Side-chain substitutions in a nanobody against ribosomal protein uS8

The target is uS8, a protein of the bacterial small ribosomal subunit. The site spans several strands and their neighbouring loops, where charged side chains mix with hydrophobic ones.

Target sequence: MDKVANLLISIKNAYRSSKTPILVKTSKYKLEILKILKKYKYIIDFKKVEDSNVEIVLDTENRIDMPIKRDSKPGRRLYIRSKDIYLPRKGIIILSTSKGLKESREAKKEKIGGEKLFSIIE

Starting nanobody: QVQLQESGGGLVQAGGSLRLSCAASGSTEKDGTMGWYRQAPGKQRELVAVITPVTDFIADSVKGRFTISRDNAKNTVYLQMDSLRPEDTAVYYCNAKDVGNYKVRYWGQGTQVTVSS

Backbone model:
Amino acid sequence: MDKVANLLISIKNAYRSSKTPILVKTSKYKLEILKILKKYKYIIDFKKVEDSNVEIVLDTENRIDMPIKRDSKPGRRLYIRSKDIYLPRKGIIILSTSKGLKESREAKKEKIGGEKLFSIIE
Amino acid sequence: QVQLQESGGGLVQAGGSLRLSCAASGSTEKDGTMGWYRQAPGKQRELVAVITPVTDFIADSVKGRFTISRDNAKNTVYLQMDSLRPEDTAVYYCNAKDVGNYKVRYWGQGTQVTVSS
């Protein structure tokens, strides 16, 4: 089961239906993804709630979509060396690295490669 | 159908406080999500705070200075604004969404908050 894709799709669908807040099951890895989405303002905030759930608040009044591209999948992993990292002019690319989740600009500055997980390219 | 009425705005000096109220009438669900937005001239409307049945959220730009609360008996949501700054100057709007159809949303008319230096 691709838990990362499920989280990102849930957020995308919530924006498209103007639904906020949304409640999703969480994991340590999903919480790290949410921290990045908040840092880059793709979500407003999130808080852990009962039964290993997280409540996520979206800015549905100012955003109607989160255009995601899921690059690595369970059957096909995409790994990128640090020198090959492409820096998008708009949006973000998220890598899973030996030092945790990094945005592409951060990863390139630190000269760290990793698995290209997903992109939000506007 | 829901009607929202904001009150409590006004002119205040920097460092001061205001308490905004949003009274809801009509067939609101008591477990509904309500929020406060603000819009300064020439700027995009931004979320300030949200209250849900289980928790609340405060935008980072006002964290530590603003709090949101709800009085379910009065069907009223409050925004307590402390340590106000000139950049908090805006029209503040209360918002609610229809529980049965999230595309239906309710807005108040807005209340002006002006913070002078």

All structures and outcomes here are computed predictions, with no measurements behind them. Numbering runs sequentially along each chain and follows no antibody scheme. Each mutant is compared with the parent, meaning the best design so far, and residues belong to the binder unless labelled as the target's.

According to the structural model, D56E with Y102I decreases binding. In CDR2, Glu56 keeps the backbone hydrogen bond to target Lys47 but loses the salt bridge, perhaps because the longer side chain misplaces the charge. Ile102 in CDR3 rests against target Lys19 as the tyrosine did, while Lys97 loses its hydrogen bonds and salt bridge.

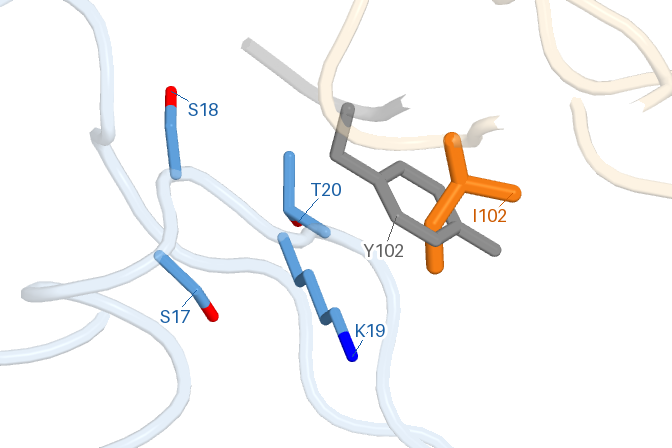
Y102I beside target Ser17 to Thr20, with the old side chain gray, the new one orange and target residues blue. Here and below, any dashes link polar atoms that lie close in one sampled model; a bond that most other predictions lack is treated as absent in the text.

T52L with Y102Q is flagged for a large predicted affinity loss. The parent's Thr52, in CDR2, touches target Pro21 and hydrogen-bonds to target Glu55, a bond that a leucine side chain cannot make. The mutant has no reliable pose, so the blame cannot be divided.

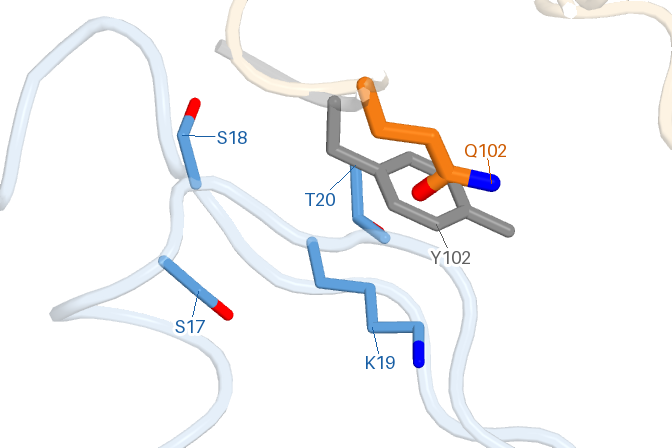
Y102Q beside target Ser17, Ser18, Lys19 and Thr20.

Under T55I and K103P, predicted affinity moves upward. In CDR2, Thr55 offered a hydrogen bond to target Lys47, whereas Ile55 lies across target Asp45, Phe46, Lys47, Glu55 and Val57. Even charged residues have nonpolar stems, which plausibly suit isoleucine. Position 103 in CDR3 moves from target Ser17 to Lys19, the pose shifts, and framework Tyr37 gains a hydrogen bond to target Asp59. Both substitutions carry forward.

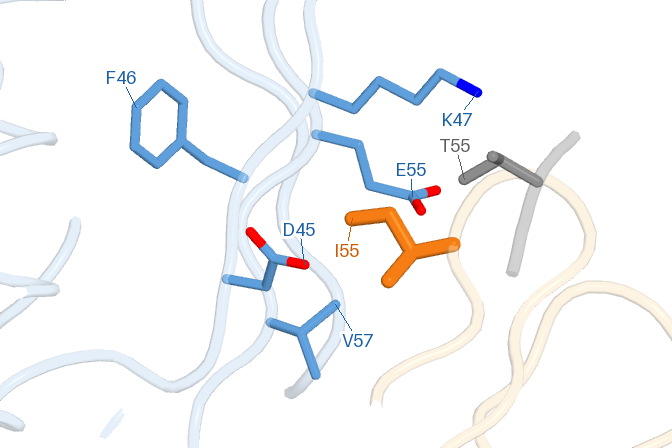
T55I with target Asp45, Phe46, Lys47, Glu55 and Val57.

The modelled effect of G32N, K97H and P103T is reduced target engagement. Lys97 in CDR3 hydrogen-bonds to target Ser18 and Thr60 and pairs with target Glu61, while the shorter, mostly neutral histidine only leans on target Thr20. That is a plausible cost, since Thr103 still meets target Lys19 and position 32 in CDR1 had little contact to lose.

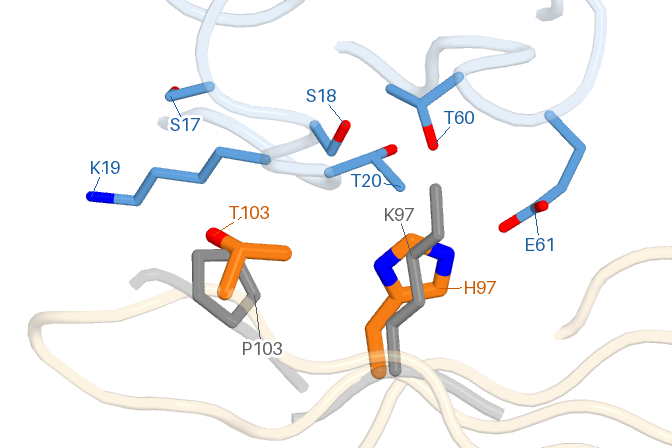
K97H and P103T with target Ser17 to Thr20, Thr60 and Glu61.

G32I, T33H and I55K, applied to the parent, are predicted to yield a much looser binder. No dependable pose emerges. Lysine puts a charge where Ile55 was packed, and the CDR1 changes add bulk where Thr33 bonded to the backbone of target Thr20. Either could hurt.

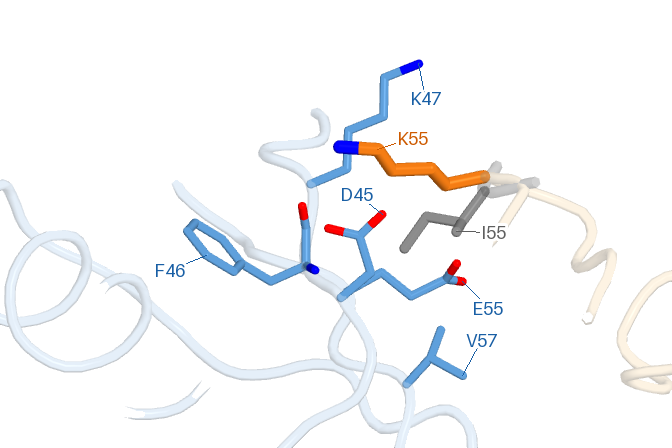
I55K laid onto the parent's pose, near target Asp45 to Lys47, Glu55 and Val57.

According to the model, T52L with G100R sharply decreases binding. The complex cannot be placed with confidence. Leucine again removes the hydroxyl that bonds to target Glu55, though arginine also brings bulk and positive charge to a CDR3 position that grazes target Lys19.

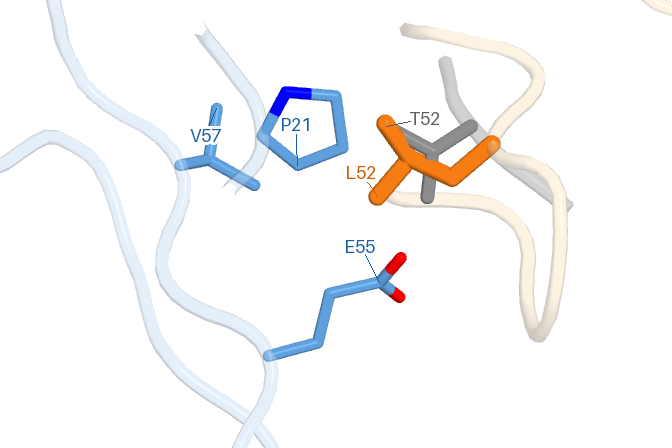
T52L with target Pro21, Glu55 and Val57.

I55E with G100R raises a flag for a large computed affinity loss. Glutamate would sit near target Asp45 and Glu55, so repulsion is a reasonable guess. With no trustworthy pose and G100R present again, it remains a guess.

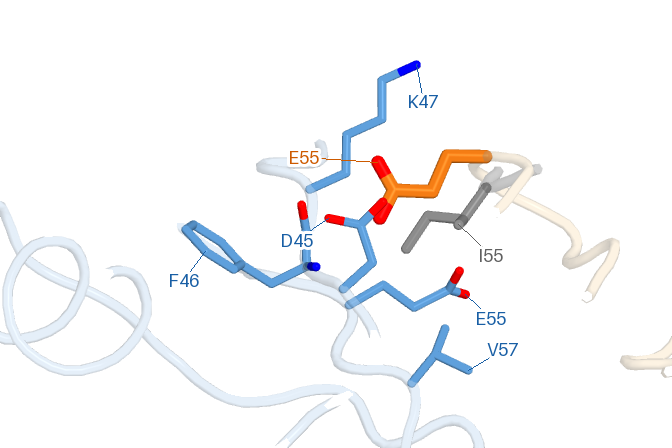
I55E laid onto the parent's pose, near target Asp45 to Lys47, Glu55 and Val57.

Under T52R, V54W and F57W, expected affinity falls steeply. In the parent's CDR2, Thr52 bonds to target Glu55, Val54 touches target Val49 and Glu55, and Phe57 covers target Ile44 and Asp45. Three larger side chains may overcrowd this surface, but there is no settled pose to check.

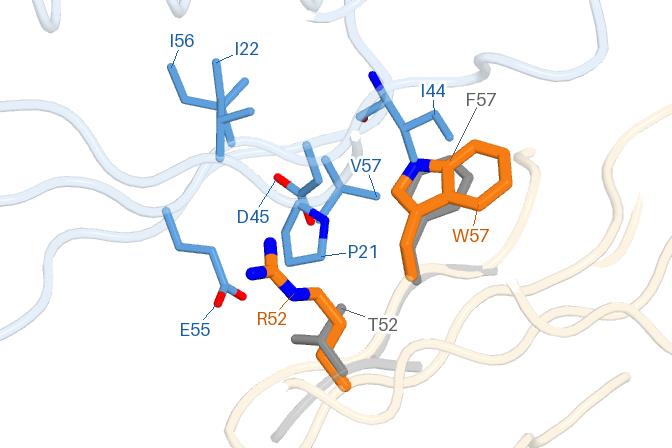
F57W and T52R laid onto the parent's pose, near target Pro21, Ile44, Asp45 and Glu55.

The predicted effect of T52N with N101Y is greatly reduced engagement. Asn101 in CDR3 only brushed target Lys19, and the mutant's placement is uncertain. Polarity alone may not be enough at position 52, although the new tyrosine could also be responsible.

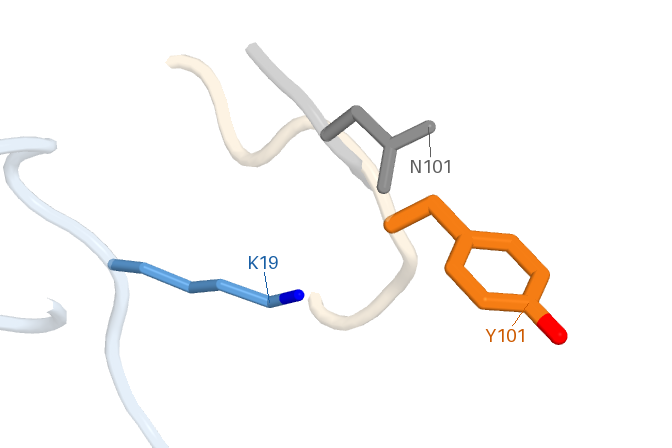
N101Y laid onto the parent's pose, beside target Lys19.

D31L and V54Y together are expected to yield a tighter binder. Tyr54 keeps valine's contacts with target Val49 and Glu55 and adds a backbone hydrogen bond to target Lys47, so the ring may help seat the loop. Asp31 in CDR1 scarcely reached target Pro21 and Leu31 has no lasting contact, though Thr33 now meets that proline. Both substitutions join the parent.

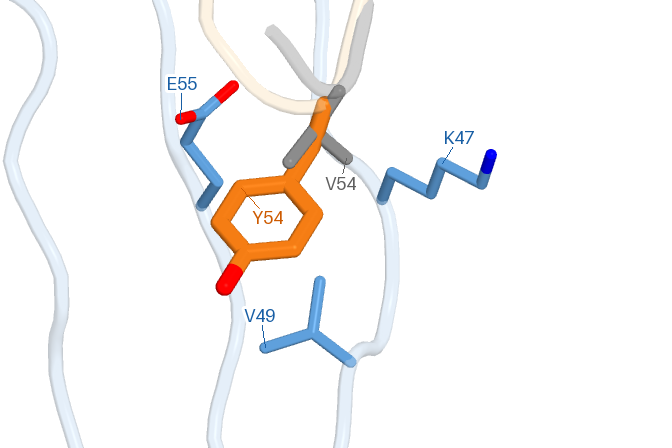
V54Y with target Lys47, Val49 and Glu55.

According to the structural model, combining T33L, F57A and V99N increases binding. Leu33 covers target Thr20 as well as Pro21, Ala57 gives up target Ile44 but keeps Asp45, and Asn99 in CDR3 just reaches target Lys19. Val50 now meets target Val57, and Thr52 packs against target Glu55, suggesting that less bulk at 57 lets CDR2 settle closer. All three are kept.

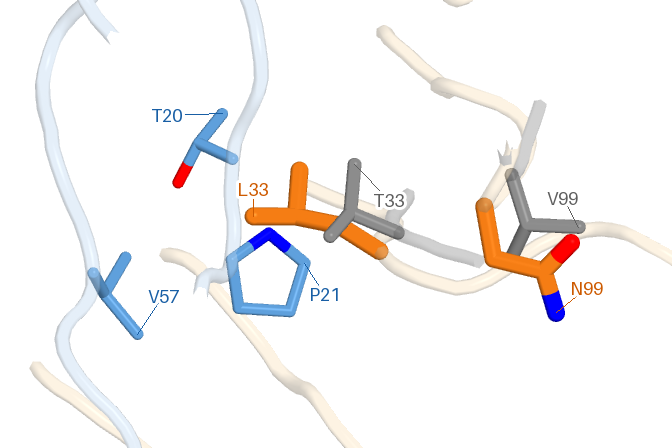
T33L and V99N with target Thr20, Pro21 and Val57.

L33Y with D56E is flagged as leaving predicted affinity about the same. Tyr33 retains leucine's contacts and adds target Val57, so a ring appears to fit. Neither acid at position 56 holds a steady contact in this pose. The parent stays.

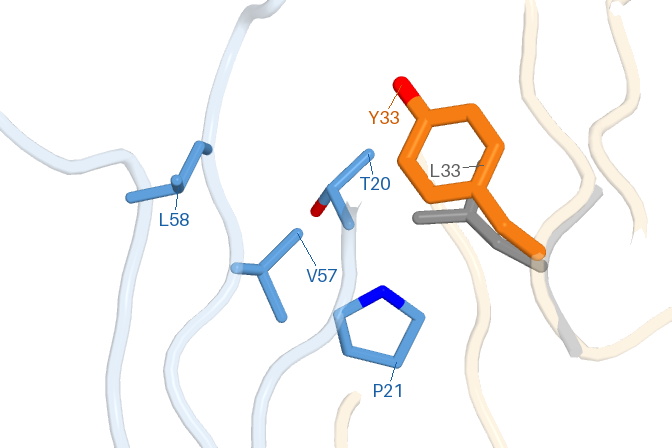
L33Y with target Thr20, Pro21, Val57 and Leu58.

Under Y54M and P103K, computed affinity moves downward. Met54 preserves the tyrosine's contacts, but where Pro103 lay against target Ser18 and Lys19, lysine only skims target Ser17. Losing proline's packing and rigidity is a plausible cause, although Leu33, Val50 and Thr52 also give up contacts.

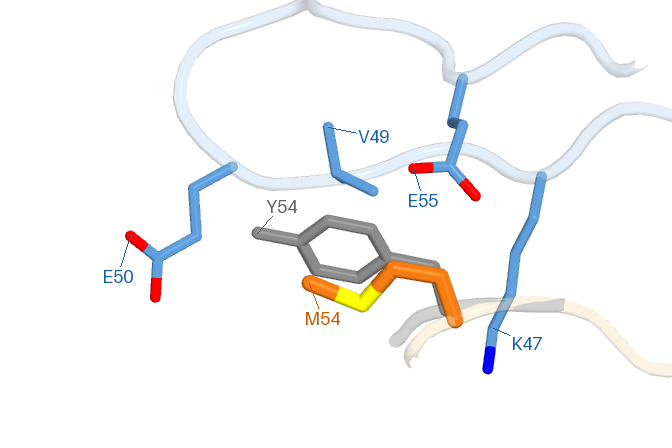
Y54M with target Lys47, Val49, Glu50 and Glu55.

The modelled effect of T52N with R105V is far weaker engagement. Asn52 still hydrogen-bonds to target Glu55 but loses threonine's packing against target Pro21 and Glu55. In CDR3, Val105 hardly reaches target Glu61, forfeiting arginine's salt bridge there and its hydrogen bond to target Ser18. Both losses may contribute.

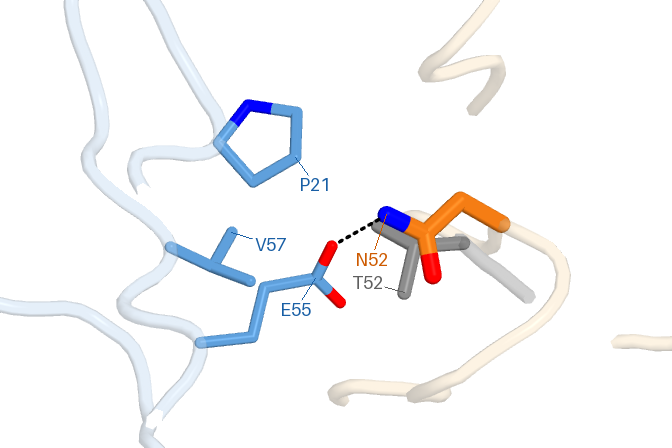
T52N with target Pro21, Glu55 and Val57.

Y102T and R105K are predicted to yield a binder roughly equivalent to the parent. Lys105 drops the hydrogen bond to target Ser18 but keeps the salt bridge to target Glu61, suggesting that the charge matters more. Thr102 loses tyrosine's contact with target Ser17 at little apparent cost. Neither is kept.

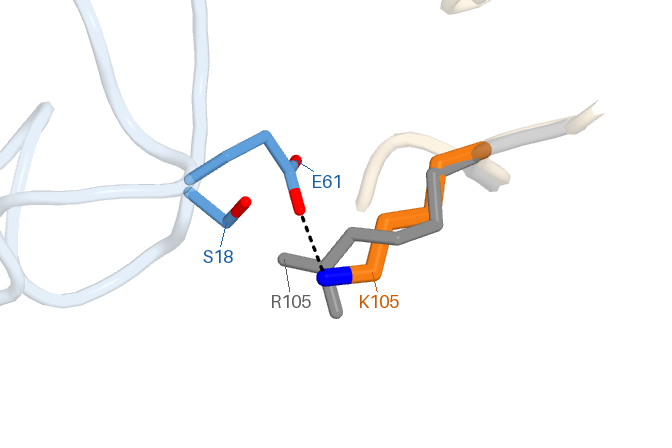
R105K with target Ser18 and Glu61.

According to the model, L33E, A57F and K97E together greatly decrease binding. Without a credible pose, the reasons are inferred: Glu97 would face target Glu61 with a like charge, Glu33 would put an acid against target Pro21, and Phe57 restores bulk.

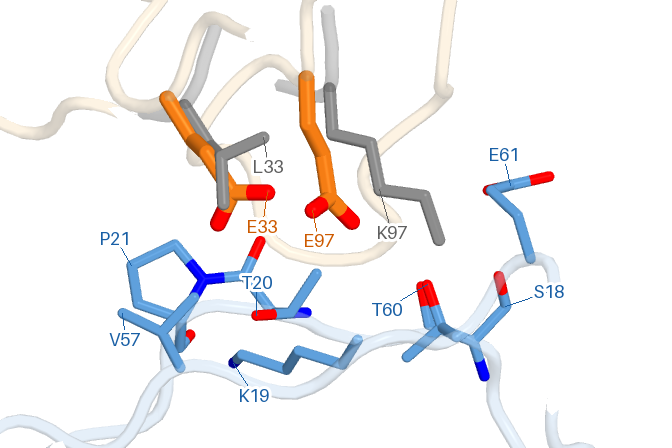
K97E and L33E laid onto the parent's pose, near target Ser18 to Pro21, Thr60 and Glu61.

E29S, G32N and K97I are flagged for little change in predicted affinity. Ile97 loses all of lysine's polar contacts, but Asn32 now rests on target Pro21, and Asn99 hydrogen-bonds to the backbone of target Thr20 and Pro21, which may compensate. Position 29 in CDR1 has no stable contact either way. The parent is retained.

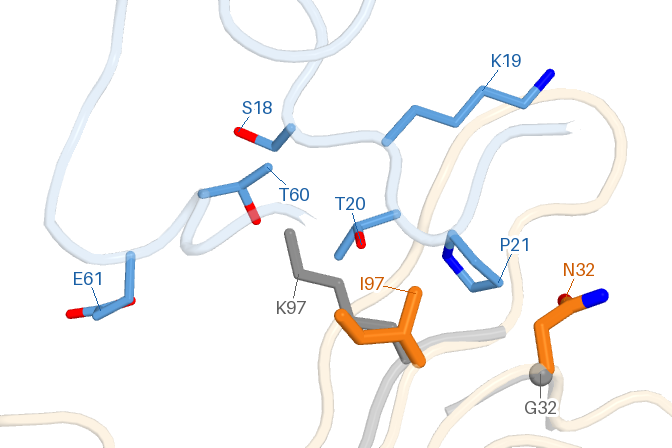
K97I and G32N with target Ser18 to Pro21, Thr60 and Glu61.

The best design overall carries D31L, T33L, V54Y, T55I, F57A, V99N and K103P, and is predicted to bind far better than the start, with a confidently modelled interface.

Final sequence: QVQLQESGGGLVQAGGSLRLSCAASGSTEKLGLMGWYRQAPGKQRELVAVITPYIDAIADSVKGRFTISRDNAKNTVYLQMDSLRPEDTAVYYCNAKDNGNYPVRYWGQGTQVTVSS

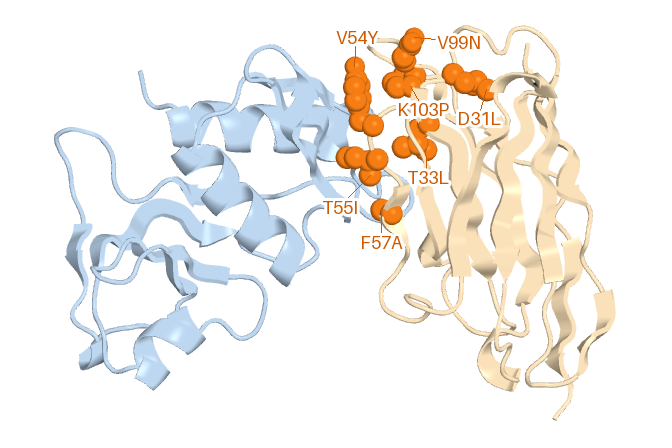
The final complex, with the target pale blue, the binder pale orange and side chains that differ from the start as orange spheres.

Against this target, the predictions favor a CDR2 that fits closely along the strands. That means Thr52 both packing and hydrogen-bonding at target Glu55, a hydrophobic Ile55 reaching target Phe46 and Val57, and Tyr54 over target Val49, with alanine sufficient at 57. On the target loop from Ser18 to Pro21, they favor leucine or tyrosine at binder position 33 and proline at 103.

Near target Glu61, they favor a positive side chain at 105, either arginine or lysine, supported by framework Tyr37 and Trp107. Lys97 suits that region too, though isoleucine is tolerated in a mutant that gains other hydrogen bonds. The changes to avoid are replacing Thr52, putting either charge at 55, placing acids at 33 and 97, and removing the charge at 105. Every substitution came with others, so each of these preferences is an inference from combinations.